User: Which surface of its target, a prophage protein from Xanthomarina, does this nanobody cover?

Target sequence: MKNLICSLKGHDFKITRRVTDYVNEYQCVQCKKQMSTNENGALTPLTQKQKEINSVLNYIHRKKKRKAAQLTTNY

Starting nanobody: QVQLQESGGGLVQAGGSLTLSCAVSGLISSIDDMGWFRQAPGKEREFVAAIRWRYGSTYYTDSVKGRFTISRDNAKNTVFLQMNSLKPEDTAVYYCAASKARLGYKNFIPAMFAYWGQGTQVTVSS

In silico complex, binder last:
């Protein structure tokens, strides 16, 4: 039934993890298919390899956000 | 891989018409949905229209309904955007995009599209 809905209406992807400003993980609420945008902005399956890449991207992203916040509050 | 190349942009007076074309090449069997997006200066890229590649179902953002028509030429692997009754607010760079997933209407957003053309400028003068 869930696969039939996706075939008729298309997938309904929702963000499951915000990795960076441009890289997100998604899951279809109907069939549970998992996807991610990659570093090039392209939508790709959320493989184990992509999860590993995303963890590194997220770590770097959080460090940049902390540094940027310091610069905007500092003089 | 899929390659997309837009053409047909230009300068047109308000109330005028213009047809954009998007030539599609490469691994075409990987495409489920095609779409047009546009980006005006200082704004984010926004959804304009989409077509379900195999079935021909079409979808439009509200501001272009009744004025724009997306279509496909099955023989030439080409997607068109017919733009009628153009307004100055339609001025933007128009991008052709392709998705490897069949998208519900809420998912016609840039992040869901894997392939993009370089864009073509449309300018509507008053």
């Amino acid at each position: 039934m869930k696969n039939l809905i996706c075939s008729l209406k298309g997938h309904d992807f929702k963000i499951t993890r915000r990795v960076t400003d441009y890289v997100n993980e998604y899951q279809c609420v109907q069939c549970k298919k998992q996807m991610s945008t990659n570093e090039n902005g392209a939508l790709t399956p959320l493989t184990q390899k992509q999860k590993e890449i995303n963890s590194v991207l997220n770590y770097i992203h959080r460090k940049k956000k902390r540094k940027a916040a310091q610069l905007t509050t500092n003089y | 891989q899929v390659q997309l190349q837009e053409s047909g942009g230009g300068l047109v007076q308000a109330g005028g018409s213009l047809t954009l074309s998007c030539a599609v090449s490469g691994l075409i069997s990987s495409i489920d949905d095609m779409g047009w997006f546009r980006q005006a200066p200082g704004k984010e890229r926004e959804f304009v229209a989409a077509i379900r590649w195999r079935y021909g179902s079409t979808y439009y953002t509200d501001s272009v309904k009744g004025r724009f028509t997306i279509s496909r030429d099955n023989a030439k692997n080409t997607v068109f955007l017919q733009m009628n009754s153009l307004k100055p607010e339609d001025t933007a760079v128009y991008y052709c995009a392709a998705s490897k997933a069949r998208l519900g209407y809420k998912n016609f957003i840039p992040a869901m599209f894997a392939y993009w053309g370089q864009g073509t400028q449309v300018t509507v003068s008053s």

Model: The nanobody's CDR3 loop lies along target residues Ser7 to Phe13, which run from a helix through a loop into a strand, and also reaches target Tyr26, Ala42 and Leu43. Every structure and binding verdict here comes from computation, not measurement. Numbering is sequential along each chain, with no antibody scheme.

User: What does valine in place of binder Met34 do?

Model: Met34, in CDR1, has no consistent target contact. The mutant is about level by the score, so the parent sequence stays. It cannot be placed reliably on the target, and the contacts offer no explanation.

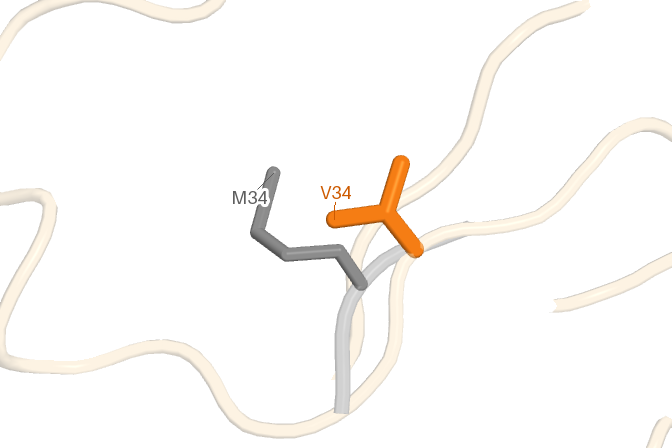
Valine in place of Met34, with the old side chain gray and the new one orange; target residues, blue in close-ups, are too distant to appear. Each close-up shows one of several predicted models, with close polar atoms joined by dashes; some don't hold up in repeat predictions, and the text doesn't count them.

User: What about valine in place of Met112, glycine in place of Phe113 and leucine in place of Ala114?

Model: In CDR3, Met112 rests against target Phe13, Tyr26 and Leu43, Phe113 grazes target Gly41, and Ala114 meets target Ala42. Predicted binding is weaker, and the pose is uncertain. Disturbed hydrophobic packing is plausible, but no single substitution can be blamed.

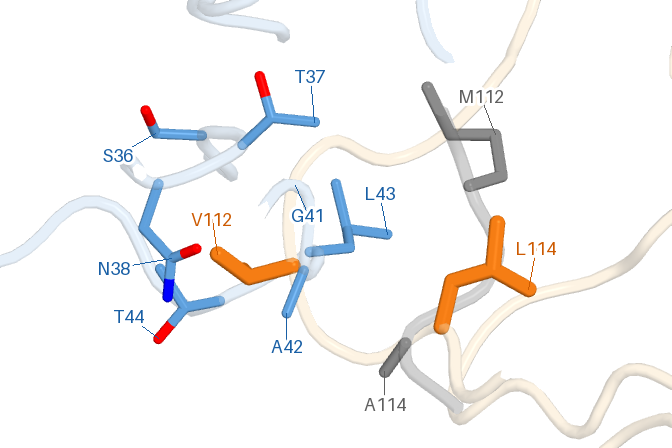
Valine in place of Met112 and leucine in place of Ala114, overlaid on the earlier pose near target Gly41, Ala42 and Leu43.

User: And tyrosine in place of Arg52?

Model: This CDR2 arginine brushes target Leu8, Lys9 and Gly10. Predicted binding is essentially unchanged, and the parent sequence stands. Tyrosine finds no lasting contact, suggesting those light touches matter little.

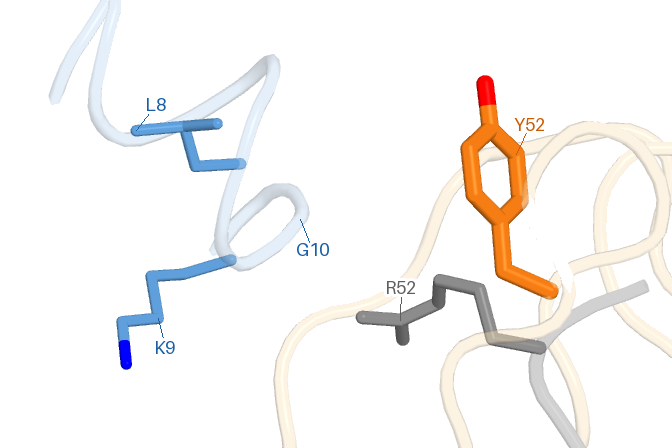
Tyrosine in place of Arg52, beside target Leu8, Lys9 and Gly10.

User: Suppose that substitution comes with tryptophan in place of Tyr55 and arginine in place of Lys106?

Model: Tyr55, in CDR2, has no regular target partner, while Lys106, in CDR3, sits near the similarly charged target Lys14. This mutant is predicted to bind more tightly and becomes the parent sequence, with all three substitutions.

Arg106 forms a salt bridge with target Asp12, and binder Arg102 gains a hydrogen bond to the backbone of target Leu8. Neither aromatic residue engages the target steadily, so the charge pairing may explain the gain, though no mutant isolates it.

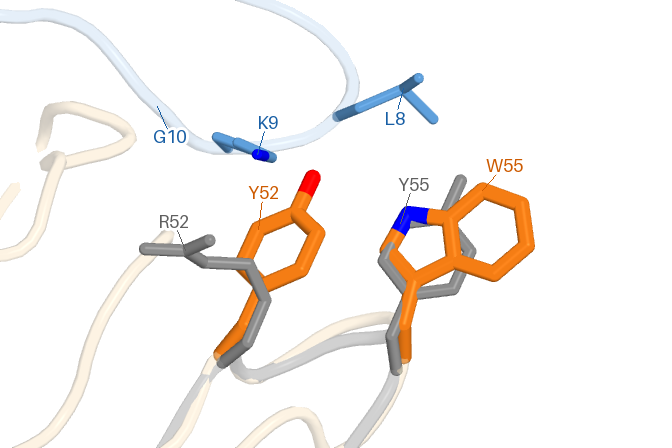
Tyrosine in place of Arg52 and tryptophan in place of Tyr55, with target Leu8, Lys9 and Gly10.

User: How does proline in place of Ala101 fare?

Model: Ala101, in CDR3, lies against target Phe13. The mutant is predicted to bind far worse and has no dependable pose. Proline's ring may force a backbone shape that does not suit this loop.

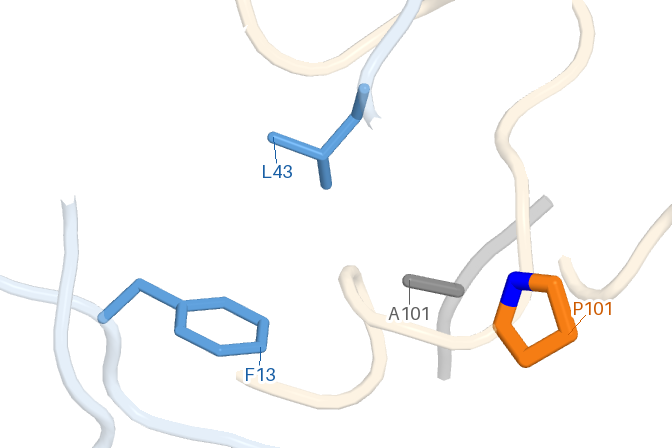
Proline in place of Ala101, overlaid on the earlier pose near target Phe13 and Leu43.

User: What about histidine in place of Asn107?

Model: This CDR3 asparagine nestles against target Asp12 and Phe13 and hydrogen-bonds to the latter's backbone. Predicted binding is far weaker, with no reliable placement. Histidine can also form hydrogen bonds, but its ring probably cannot reproduce the small amide's geometry.

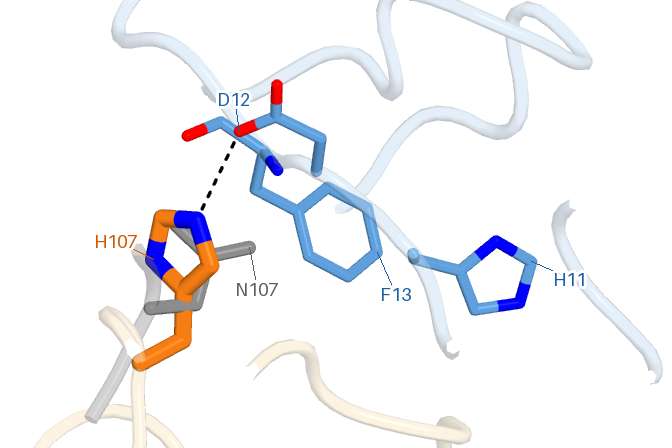
Histidine in place of Asn107, with target His11, Asp12 and Phe13.

User: And leucine in place of Ala101?

Model: Alanine offers target Phe13 only a methyl side chain. The mutant is far superior by the score, and Leu101 joins the parent sequence. It meets the same ring, probably burying more nonpolar surface. The gain comes even though binder Leu103 loses its packing against that ring and Arg106 now lies near positive target Lys14.

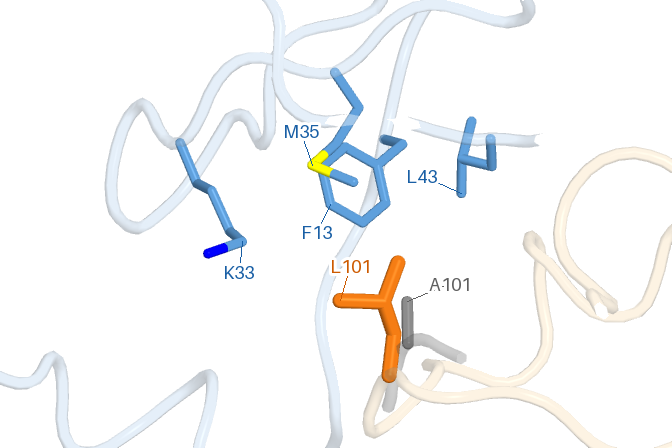
Leucine in place of Ala101, with target Phe13, Lys33, Met35 and Leu43.

User: What happens with proline in place of Leu103?

Model: Leu103, in CDR3, now only skims target Lys9, Gly10 and His11. The mutant is predicted to bind much more weakly, and its pose is unresolved. In the parent sequence, its neighbours Arg102 and Gly104 both form main-chain hydrogen bonds with target His11, a pairing proline may distort.

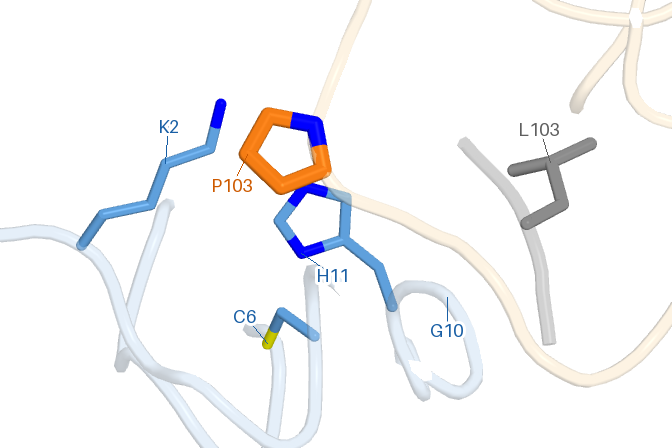
Proline in place of Leu103, overlaid on the earlier pose near target Gly10 and His11.

User: And serine in place of Gly104?

Model: Gly104 pairs backbone to backbone with target His11. Predicted binding is about the same, so glycine stays. Serine keeps that bond, adds another to the same backbone and contacts target Asp12, while binder Leu103 returns to target Phe13. The added contacts bring no evident benefit.

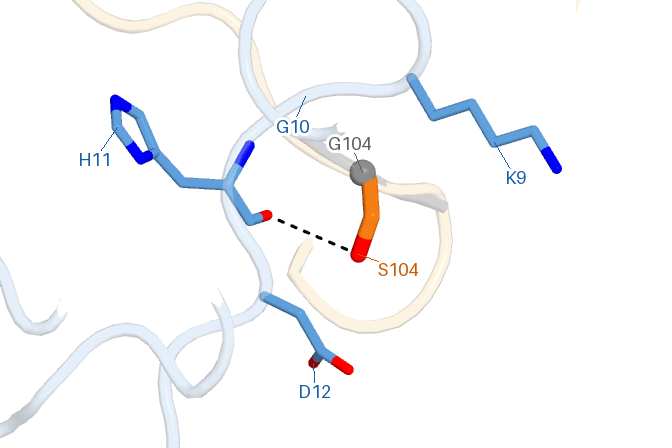
Serine in place of Gly104, with target Lys9 through Asp12.

User: What about arginine in place of Gly104?

Model: Glycine makes its bond to target His11 without any side chain. This mutant is inferior by the score. Arginine keeps the bond, lies along target Lys9 through Asp12 and hydrogen-bonds to the backbone of target Gly10. Binder Arg102 and Leu103 gain packing, but Asn107 loses its packing against target Asp12. The long side chain may crowd Asn107 where serine does not.

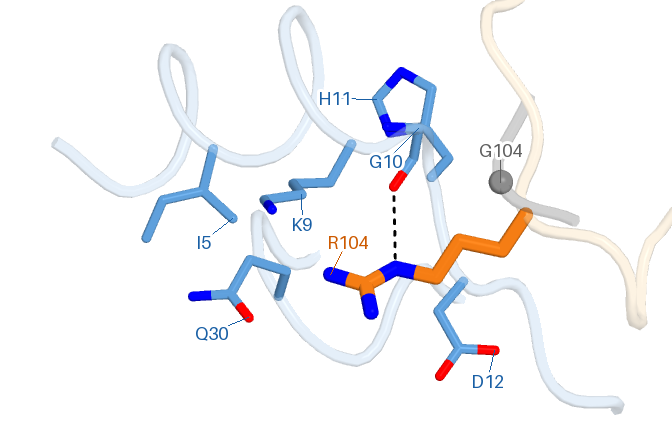
Arginine in place of Gly104, with target Ile5, Lys9 through Asp12, and Gln30.

User: How about lysine in place of Asn107?

Model: Asn107 still touches target Asp12 and Phe13 and bonds to the target backbone. The mutant is predicted to bind far worse, without a trustworthy pose. Although lysine might pair with the aspartate, this result and histidine's suggest that the amide's precise fit matters more.

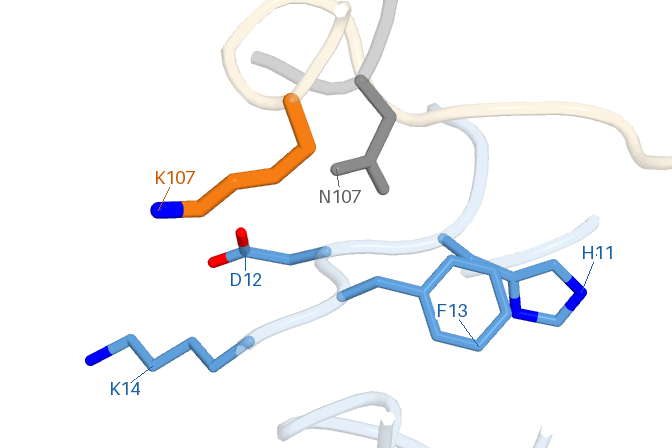
Lysine in place of Asn107, with target His11 through Lys14.

User: And isoleucine in place of Leu103?

Model: Leucine makes glancing contact with target Lys9, Gly10 and His11. Predicted binding is weaker. Isoleucine grazes the same residues, so contacts do not explain the drop; branching nearer the backbone may strain the loop.

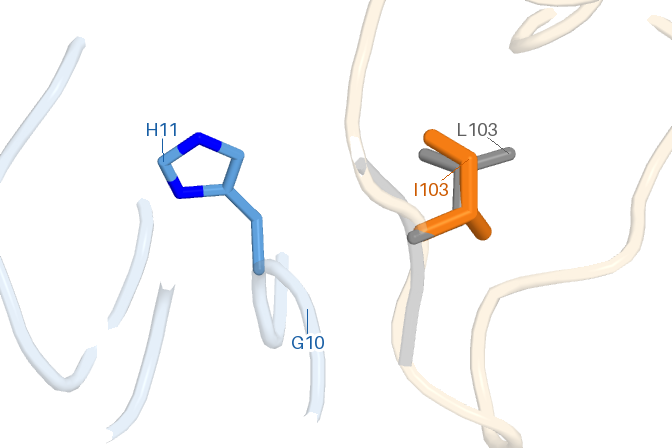
Isoleucine in place of Leu103, beside target Gly10 and His11.

User: What of methionine in place of Leu103, proline in place of Gly104 and phenylalanine in place of Arg106?

Model: Leu103 skims the target, Gly104 bonds to target His11, and Arg106 pairs with target Asp12 near Lys14. The mutant is far inferior by the score and cannot be positioned with confidence. Phenylalanine cannot form a salt bridge and proline lacks a backbone NH, but each substitution's share of the loss is unknown.

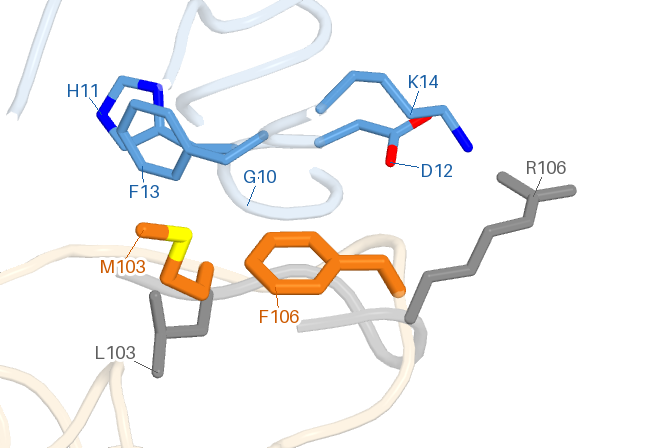
Phenylalanine in place of Arg106 and methionine in place of Leu103, overlaid on the earlier pose near target Gly10 through Lys14.

User: What does glycine in place of Leu101 do?

Model: Leu101 presses against target Phe13. Predicted binding is far weaker, with no settled pose. Glycine removes the side chain and adds flexibility, probably sacrificing the packing that favors leucine over alanine.

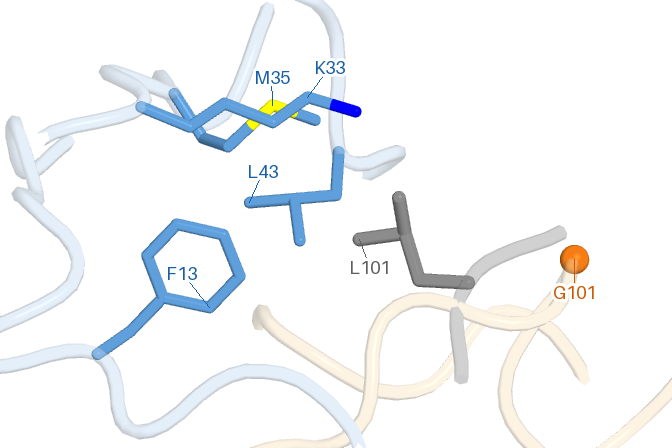
Glycine in place of Leu101, with target Phe13, Lys33, Met35 and Leu43.

User: And threonine in place of Leu103?

Model: The leucine only brushes target Lys9 through His11. The mutant is predicted to bind much more weakly, and its placement is uncertain. Threonine branches near the backbone like isoleucine and is also polar, which may compound a poor fit.

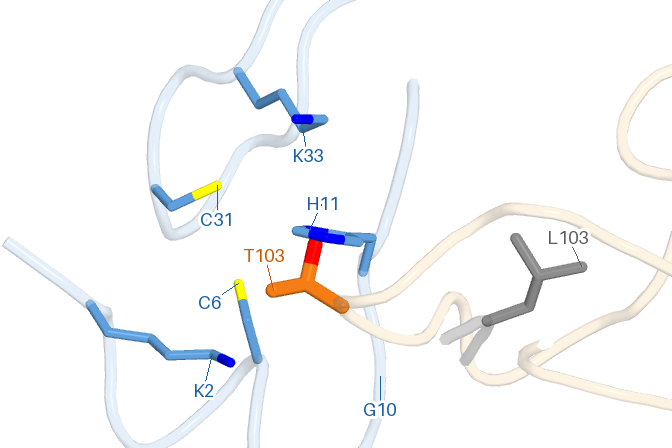
Threonine in place of Leu103, overlaid on the earlier pose near target Cys6, Gly10 and His11.

User: What about tyrosine in place of Leu103?

Model: The same light contacts with target Lys9 through His11 are at stake. The mutant is far inferior by the score, with no credible pose. The ring may be too bulky. Given proline, isoleucine and threonine too, leucine's shape may support the loop in ways its target contacts do not reveal.

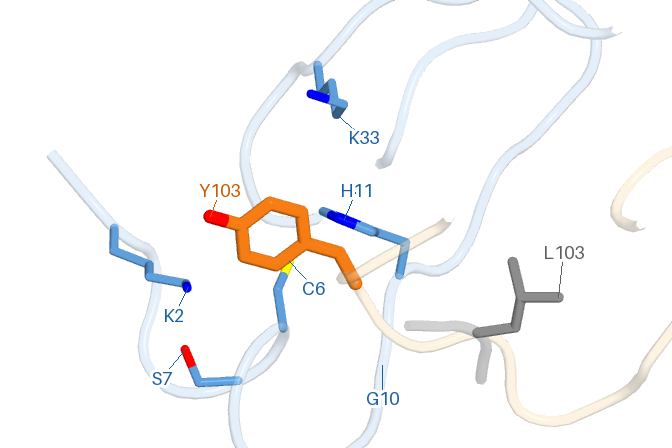
Tyrosine in place of Leu103, overlaid on the earlier pose near target Cys6, Ser7, Gly10 and His11.

User: And valine in place of Ala111?

Model: Ala111, in CDR3, lightly touches target Tyr26, Thr37 and Leu43. Predicted binding is stronger, and Val111 enters the parent sequence. Valine grazes those residues plus target Gly41, while binder Leu101 gains packing with target Met35, and binder Arg102 with target Lys9. The added bulk may help seat the whole loop.

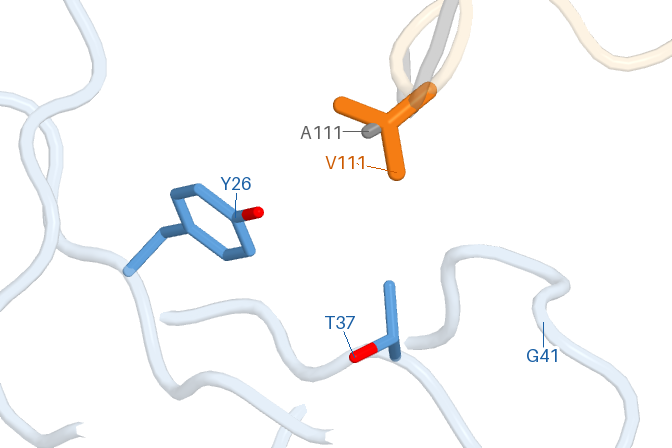
Valine in place of Ala111, with target Tyr26, Thr37 and Gly41.

User: Which design is best overall, and what does this target want?

Model: The best carries Tyr52, Trp55, Leu101, Arg106 and Val111. It is predicted to bind far better than the starting nanobody, with moderate confidence in the modelled interface.

Its sequence: QVQLQESGGGLVQAGGSLTLSCAVSGLISSIDDMGWFRQAPGKEREFVAAIYWRWGSTYYTDSVKGRFTISRDNAKNTVFLQMNSLKPEDTAVYYCAASKLRLGYRNFIPVMFAYWGQGTQVTVSS

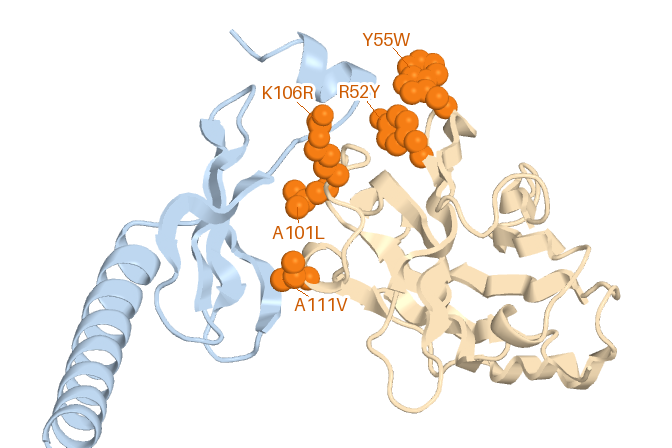
The final complex, with the target pale blue, the binder pale orange and side chains that differ from the start as orange spheres.

The predictions favor an interface carried by CDR3. Hydrophobic Leu101 and Met112 cover target Phe13 and reach target Met35 and Tyr26, respectively, with a compact valine at binder position 111. Arg102 and Gly104 pair with the backbone of target His11, and Arg102 also bonds to that of target Leu8. Arg106 supplies a positive partner for target Asp12, while Asn107 offers a small amide to the backbone of target Phe13.

They also favor keeping leucine at binder position 103 and a small residue, glycine or serine, at 104. They disfavor proline at 101 or 103, glycine at 101, beta-branched residues or tyrosine at 103, arginine at 104, and histidine or lysine at 107.